A nanobody against the RQC P-site tRNA stabilizing factor from Eubacteriales

The surface that this nanobody covered on the RQC P-site tRNA stabilizing factor ran from a loop across a short helix to the start of a strand. It was largely hydrophobic, built from methionine, leucine and proline, with a glutamate and exposed backbone groups alongside. All structures and binding effects described here were predicted by computation, and none was measured.

Target sequence: MRLDRWLKVSRLIRRRPIATNMCWGGRVKLNDVPAKPSAQVKVGDVIEVNYGRRLLRVQVEMVQESMPPQLAPMMYKVLYEHREPEPLEFYD

Starting binder: QVQLVESGGGLVQPGRSLRLSCAASGYTERITLMAWYRQAPGKQRELVASILLSGRTMYADSVKGRFTISRDNGKNTVYLQMNSLKPEDTAVYYCNVNNSEYWGQGTQVTVSS

This is the structural model for those sequences.
Amino acid sequence: MRLDRWLKVSRLIRRRPIATNMCWGGRVKLNDVPAKPSAQVKVGDVIEVNYGRRLLRVQVEMVQESMPPQLAPMMYKVLYEHREPEPLEFYD
Amino acid sequence: QVQLVESGGGLVQPGRSLRLSCAASGYTERITLMAWYRQAPGKQRELVASILLSGRTMYADSVKGRFTISRDNGKNTVYLQMNSLKPEDTAVYYCNVNNSEYWGQGTQVTVSS
Repeated sequence: MRLDRWLKVSRLIRRRPIATNMCWGGRVKLNDVPAKPSAQVKVGDVIEVNYGRRLLRVQVEMVQESMPPQLAPMMYKVLYEHREPEPLEFYD
Repeated sequence: QVQLVESGGGLVQPGRSLRLSCAASGYTERITLMAWYRQAPGKQRELVASILLSGRTMYADSVKGRFTISRDNGKNTVYLQMNSLKPEDTAVYYCNVNNSEYWGQGTQVTVSS
């Protein structure tokens, strides 16, 4: 399955075009290597997504063409998550 | 051909227990996810519990602490232990594997005083 499609089905990136753009933008790594949206995902792969102020690292547990929202979290195991505080103090 | 056979349903009084089982056969792919759903009359089918091949589970809030999902990977069989049954648990229970399009006939659970 394509990386951009897996990211959408797993709901880590809700919309497919955003997933594609994030892959081309170097914000998605597959097994620690920046990956094209067409990269193939398999069970056991490690995917890292850089949302900007949030970094998420997951291990793939399922590869499916569709998954309902309540089961989408079962498609991966969270290995690491970091979230930076909001920068409101940064703006005057 | 993939076949799913649910069993173990019945008519029980509130507070009692039932154990459901579902055997999956004819499946050529690895069965990574097994799940129980239920459908009450006039309602949509809803997720009850799910279990991964790794043993990781997830439960609907309405059944947490009362229901336990388990699986026997050697037999491609999933179980649902239902304790402290309530009238609102009355439904036809279905299993599903890998979020597939295949469904069995289901097994009726009726909880009535």

Residues are numbered sequentially along each chain, without an antibody numbering scheme. Each mutant was made from the best design so far, called the reference, and compared with it. The starting binder was the first reference.

Mutant 1. S54W replaced a CDR2 serine that only grazed the target's Glu61. The edit was expected to leave binding about as it was, and it was not kept. Trp54 lay against the target's Val43 and Glu61 and hydrogen-bonded to the glutamate, while the binder's Leu33 reached the target's Met67. The contacts did not explain why these additions brought no gain.

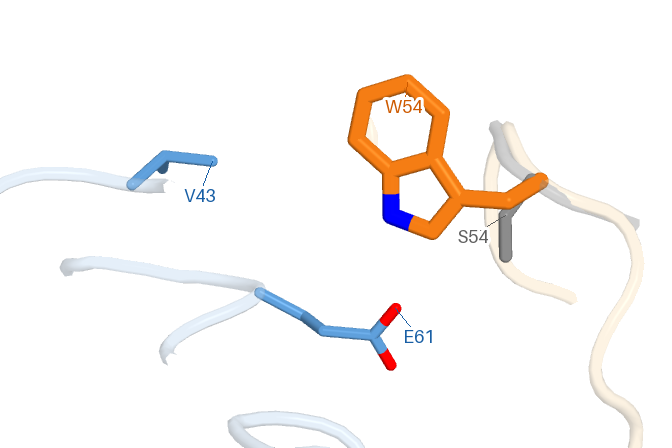
S54W beside the target's Val43 and Glu61, with the old side chain in gray, the new one in orange and target residues in blue. Dashes in these pictures mark polar contacts in a single prediction; some don't hold up in repeat predictions, and the text doesn't count them.

Mutant 2. S50F put an aromatic ring in place of a CDR2 serine that lightly touched the target's Leu71 and Met74. Against the reference, the S50F mutant lost heavily on predicted affinity and was dropped. No reliable complex could be modelled. The serine probably occupied a space too small for a phenyl ring, however hydrophobic its surroundings.

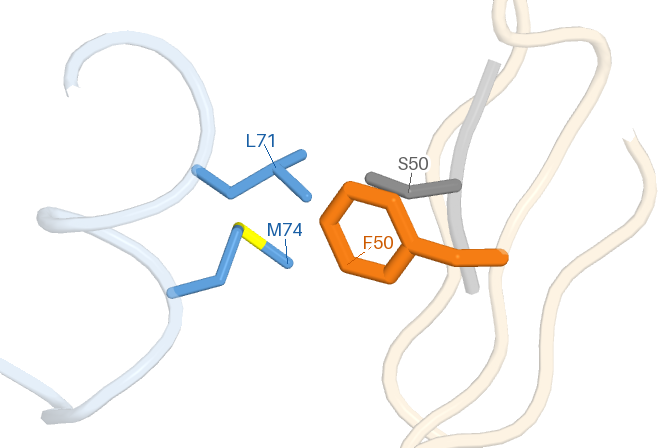
S50F with the target's Leu71 and Met74.

Mutant 3. L33Y changed a CDR1 leucine that rested on the target's Met62 and Leu71. Introduced into the binder, it gave a predicted affinity that was severely compromised, so leucine stayed. The mutant could not be placed on the target with confidence. A rigid ring with a polar tip may have fitted poorly among these aliphatic side chains.

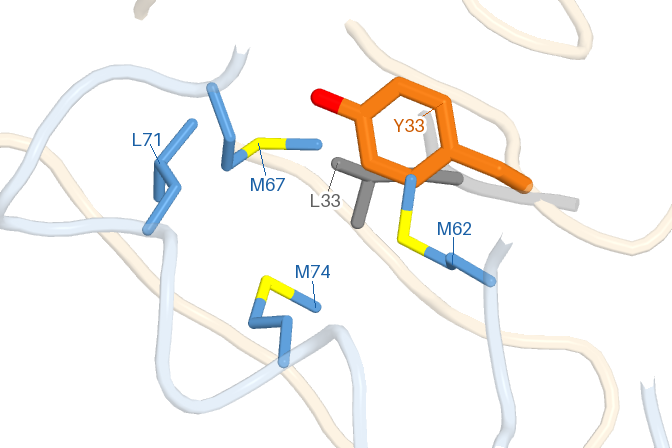
L33Y among the target's Met62, Met67, Leu71 and Met74.

Mutant 4. S50L exchanged the serine at the fringe of the target's Leu71 and Met74 for an aliphatic residue. It left the nanobody a far weaker binder in the prediction and was discarded. Its position on the target was uncertain. As with phenylalanine, added bulk was the likely trouble.

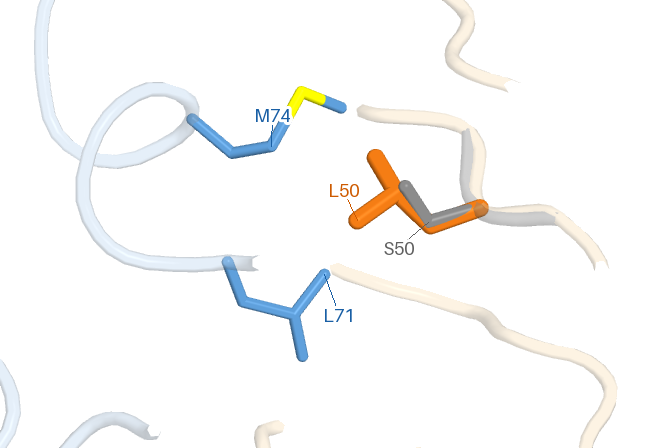
S50L laid onto the earlier design's pose, near the target's Leu71 and Met74.

Mutant 5. R56Y replaced a CDR2 arginine that formed a salt bridge with the target's Glu61, hydrogen-bonded to the backbone of its Pro73, Met74 and Tyr76, and leaned on Met74. The edit was expected to weaken binding greatly and was rejected. No dependable bound structure emerged. Tyrosine has neither the charge nor the array of hydrogen-bond donors of arginine, and presumably could not sustain this network.

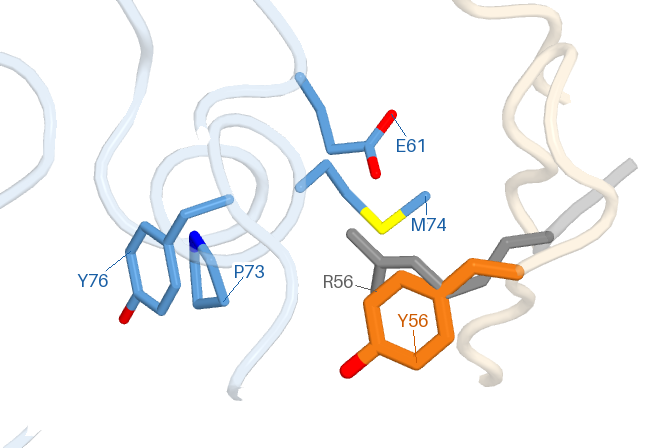
R56Y with the target's Glu61, Pro73, Met74 and Tyr76.

Mutant 6. L33W set the largest side chain where the binder's leucine met the target's Met62 and Leu71. Against the reference, this mutant lost by a wide margin on computed affinity and was set aside. It had no well-defined binding mode. Together with the tyrosine result, this suggested that the site could not accommodate a broad, flat ring.

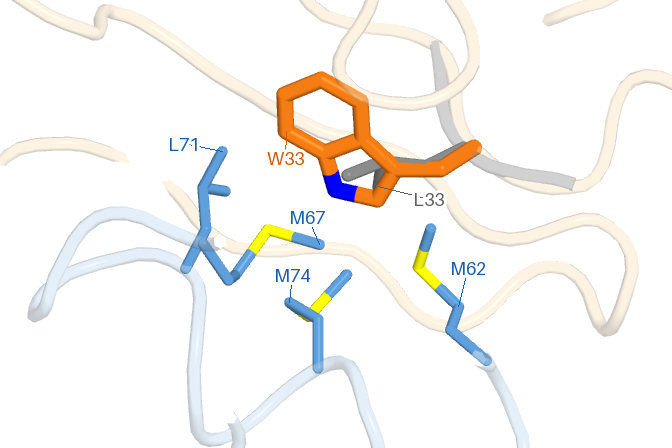
L33W laid onto the earlier design's pose, among the target's Met62, Met67, Leu71 and Met74.

Mutant 7. L52I moved the branch point of a CDR2 side chain that contacted the target's Glu61, Met62 and Met74. The edit gave an improved predicted affinity, and the mutant became the reference. Ile52 itself packed only against Met74 in this model, but elsewhere the binder's Leu33 reached the target's Met67, its Ser54 hydrogen-bonded to Glu61, and its Asn98 met Met62. The more constrained, beta-branched residue may have helped the surrounding loops settle onto the target.

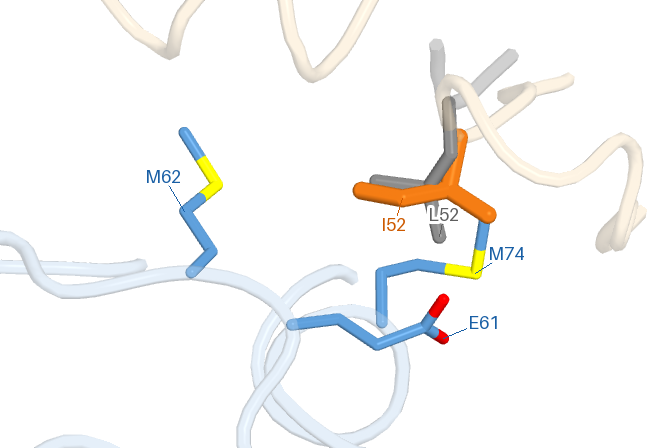
L52I beside the target's Glu61, Met62 and Met74.

Mutant 8. R56F substituted a nonpolar ring for the arginine, which in this reference paired with the target's Glu61 and bonded to the backbone of Met74 and Tyr76. It left the nanobody a much weaker predicted binder and was not retained. Modelling gave no trustworthy complex. A phenyl group can make neither polar interaction, which was the likely cause.

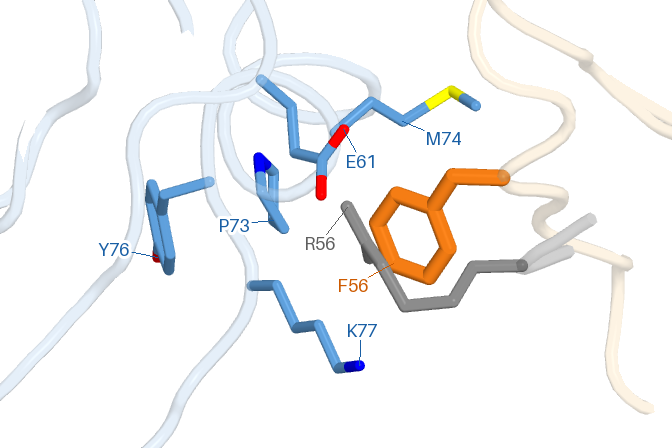
R56F with the target's Glu61, Pro73, Met74, Tyr76 and Lys77.

Mutant 9. T32Y enlarged a CDR1 threonine that sat against the target's Met62. The edit was expected to improve binding greatly, and it joined L52I in the reference. Tyr32 kept the Met62 contact and extended to the target's Val43, while the binder's Asn99 gained contact with the target's Leu71. The ring probably covered hydrophobic surface that threonine was too short to reach.

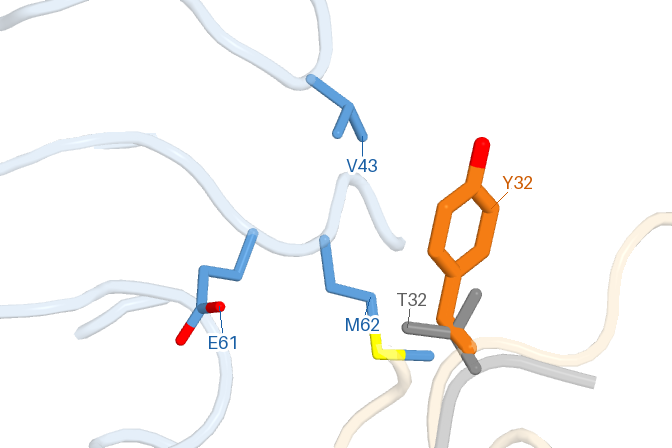
T32Y beside the target's Val43, Glu61 and Met62.

Mutant 10. S54H replaced the serine that by now hydrogen-bonded to the target's Glu61. Against the reference, the S54H mutant lost on predicted affinity, and serine remained. His54 only brushed the glutamate. Loss of the hydrogen bond seemed a better explanation than size, since the larger tryptophan had made such a bond and been tolerated in the starting binder.

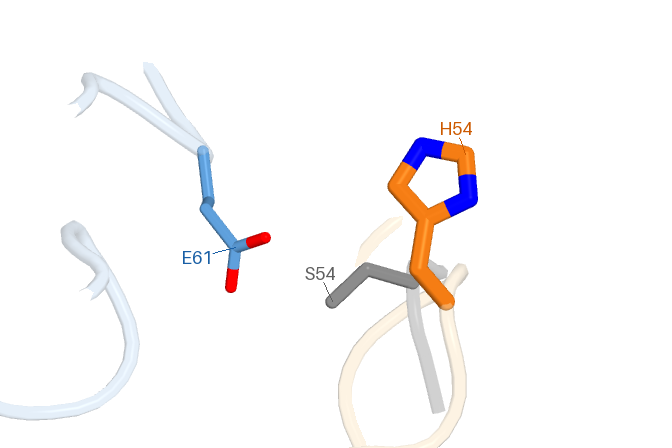
S54H next to the target's Glu61.

Mutant 11. I52L restored the original leucine, now in the presence of the binder's Tyr32, where isoleucine touched the target's Glu61, Met62 and Met74. The reversal gave a computed affinity that was badly compromised, so Ile52 was kept. Leu52 held Glu61 and Met74 but lost Met62. The binder's Leu33 also lost the target's Met67 and Met74, and its Asn99 lost Leu71, supporting the idea that this side chain influenced how the wider interface was seated.

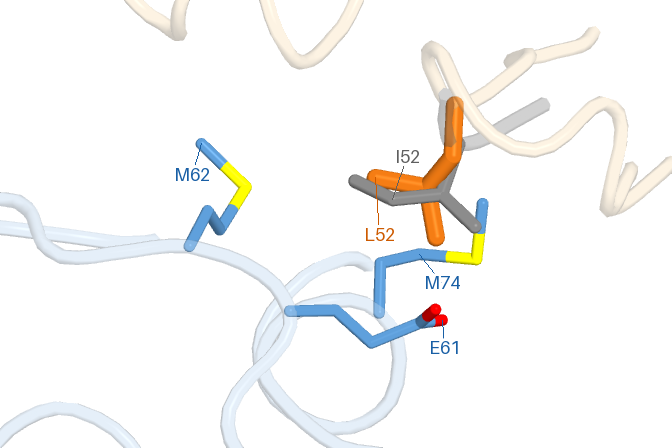
I52L with the target's Glu61, Met62 and Met74.

Mutant 12. L33A cut back a leucine now surrounded by the target's Met62, Met67, Leu71 and Met74. It left the nanobody a far weaker binder by prediction and was dropped. No convincing bound arrangement was found. A methyl group probably left this hydrophobic site unfilled, so shrinking the residue served no better than enlarging it.

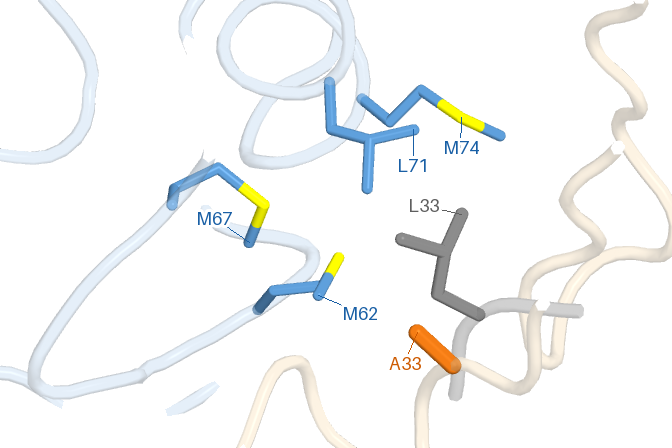
L33A among the target's Met62, Met67, Leu71 and Met74.

Mutant 13. R56K exchanged one positive residue for another, where arginine bridged to the target's Glu61, bonded to the backbone of Pro73, Met74 and Tyr76, and lay on Met74. The edit was expected to weaken binding and was not adopted. Lys56 kept the packing and the bonds to Pro73 and Tyr76, but lost the salt bridge and the bond to Met74. Preserving part of the network may explain why lysine cost less than the aromatic residues.

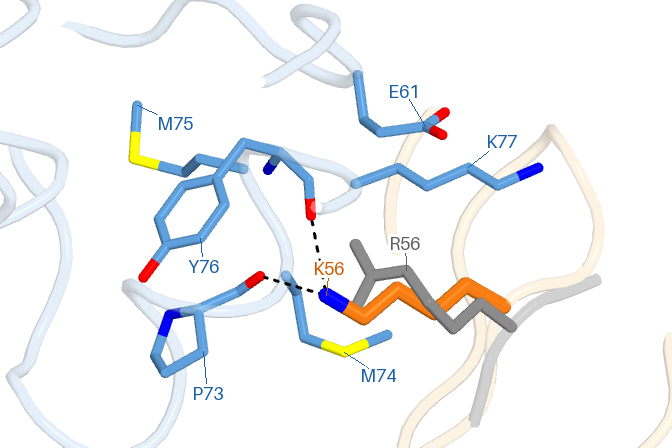
R56K with the target's Glu61 and Pro73 through Lys77.

Mutant 14. L33R introduced a charge where leucine nestled among the target's Met62, Met67, Leu71 and Met74. Against the reference, the mutant lost heavily on modelled affinity and was rejected. Its placement remained unresolved. Burying a guanidinium group among nonpolar side chains would be costly, and was a plausible reason.

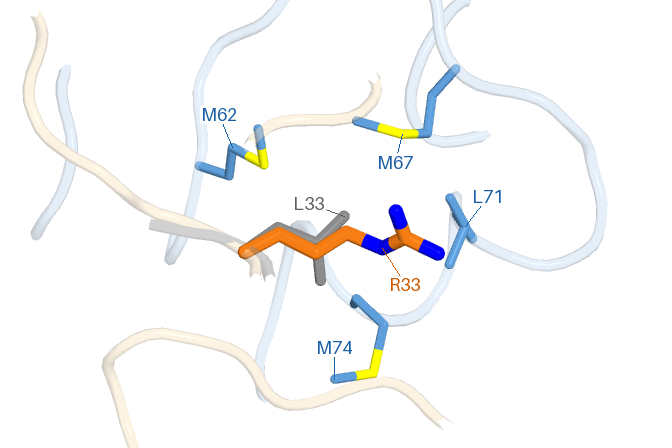
L33R laid onto the earlier design's pose, with the target's Met62, Met67, Leu71 and Met74.

Mutant 15. S50L was made again, now alongside Tyr32 and Ile52, with the binder's serine still just skimming the target's Leu71 and Met74. It gave a predicted affinity that was sharply reduced, and the reference stood. Leu50 did pack against both residues, and the binder's Asn98 gained packing on the target's Gln64. However, the binder's Leu33 lost Leu71 and Met74, and its framework Leu47 lost the target's Gln70. The new leucine apparently made its contacts by displacing more useful ones.

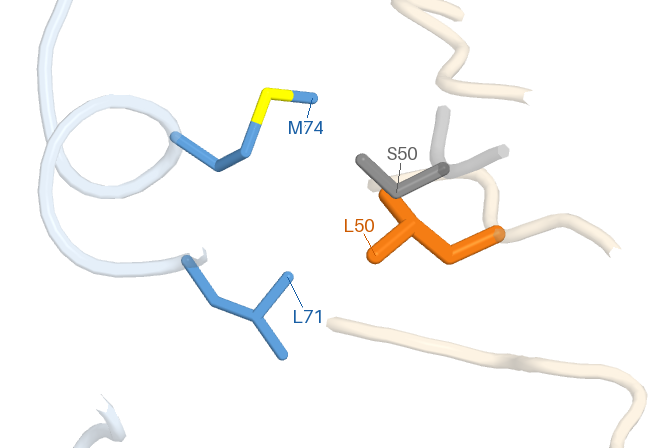
S50L beside the target's Leu71 and Met74.

Mutant 16. I52R put a long, charged side chain in place of the isoleucine lying against the target's Glu61, Met62 and Met74. It left the nanobody a far weaker predicted binder and was discarded. The complex could not be modelled reliably. Although a glutamate was nearby, the position seemed to need a compact hydrophobic shape more than a complementary charge.

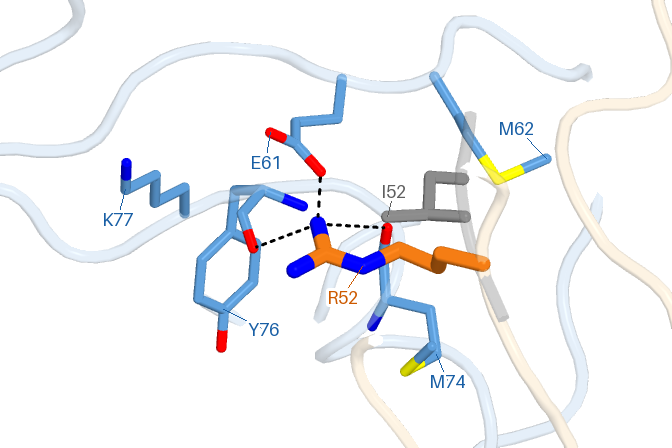
I52R with the target's Glu61, Met62, Met74, Tyr76 and Lys77.

Mutant 17. N99G removed the side chain of a CDR3 asparagine that contacted the target's Met67, Pro68 and Leu71. The edit was expected to improve binding, and it was carried into the reference. Gly99 made only faint contact with those residues, so packing did not account for the gain. Glycine may have spared the cost of holding a polar amide against a hydrophobic surface, or allowed a more relaxed loop conformation.

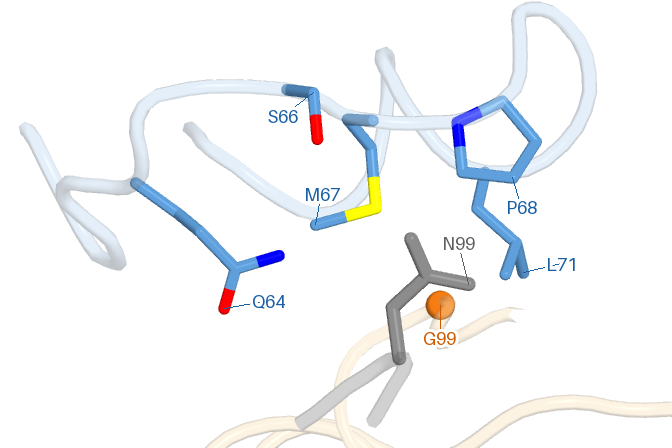
N99G near the target's Gln64, Ser66, Met67, Pro68 and Leu71.

Mutant 18. R56K was repeated in the binder carrying Gly99, where arginine paired with the target's Glu61, bonded to the backbone of Met74 and Tyr76, and rested on Met74. Against the reference, the mutant lost on predicted affinity, and arginine stayed. Lys56 bonded to the backbone of the target's Pro73 and Tyr76 and packed against Met74, but again made no salt bridge. Arginine's longer, forked side chain was probably needed to engage the glutamate and the backbone at once.

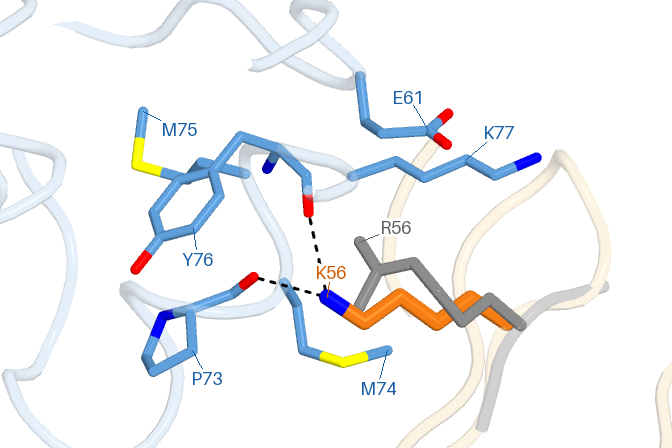
R56K beside the target's Glu61, Pro73, Met74, Met75, Tyr76 and Lys77.

Mutant 19. N98F changed a CDR3 asparagine that touched the target's Met62 and made a backbone hydrogen bond to its Gln64. Introduced into the binder, the edit gave a computed affinity that was severely compromised, and it was not kept. No clear binding geometry emerged. Phenylalanine could in principle make the same backbone bond, so the ring may instead have crowded the interface or distorted the loop.

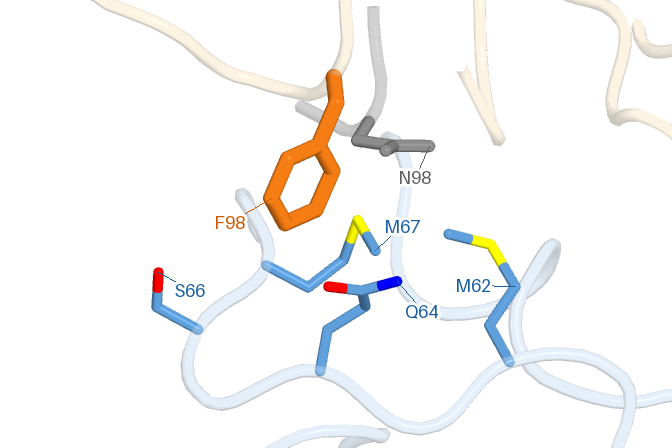
N98F with the target's Met62, Gln64, Ser66 and Met67.

The best design was mutant 17, which carried T32Y, L52I and N99G. It was predicted to bind far better than the starting nanobody, and its interface was modelled with confidence.

Final binder: QVQLVESGGGLVQPGRSLRLSCAASGYTERIYLMAWYRQAPGKQRELVASIILSGRTMYADSVKGRFTISRDNGKNTVYLQMNSLKPEDTAVYYCNVNGSEYWGQGTQVTVSS

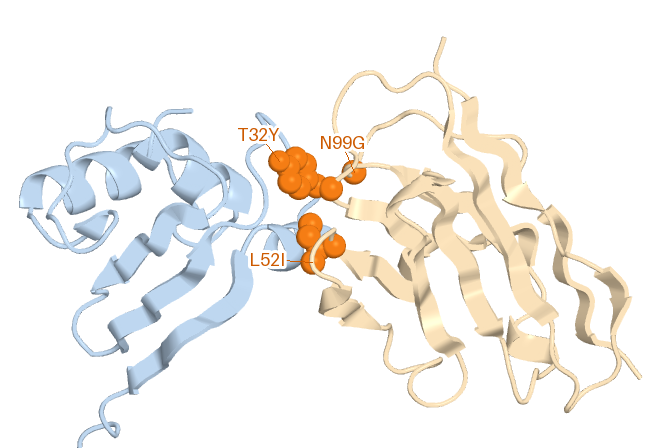
The whole final complex, with the target in pale blue, the binder in pale orange and the side chains that differ from the start as orange spheres.

The predictions favored a binder that covered the target's methionine-rich patch with closely fitted hydrophobic side chains. At the center, the binder's Leu33 met the target's Met62, Met67, Leu71 and Met74, and smaller, aromatic and charged replacements all fared far worse. Binder position 52 favored isoleucine over both leucine and arginine. Position 32 was the one place where an added ring helped, with tyrosine spanning the target's Val43 and Met62. The binder's Leu47 and Met58 also lay on the target's helix, but were never varied.

Beside this patch, the predictions favored polar groups matched to the target's Glu61 and exposed backbone. The binder's Arg56 engaged both, which lysine did only in part, and its Ser54 added a hydrogen bond to the glutamate. In CDR3, they favored keeping Asn98 against the target's Met62 and Gln64, and having glycine in place of asparagine at position 99. The things to avoid in the binder were bulk at position 50, where serine left room for its neighbors to pack, aromatic rings at positions 33, 56 and 98, and arginine at the hydrophobic positions 33 and 52.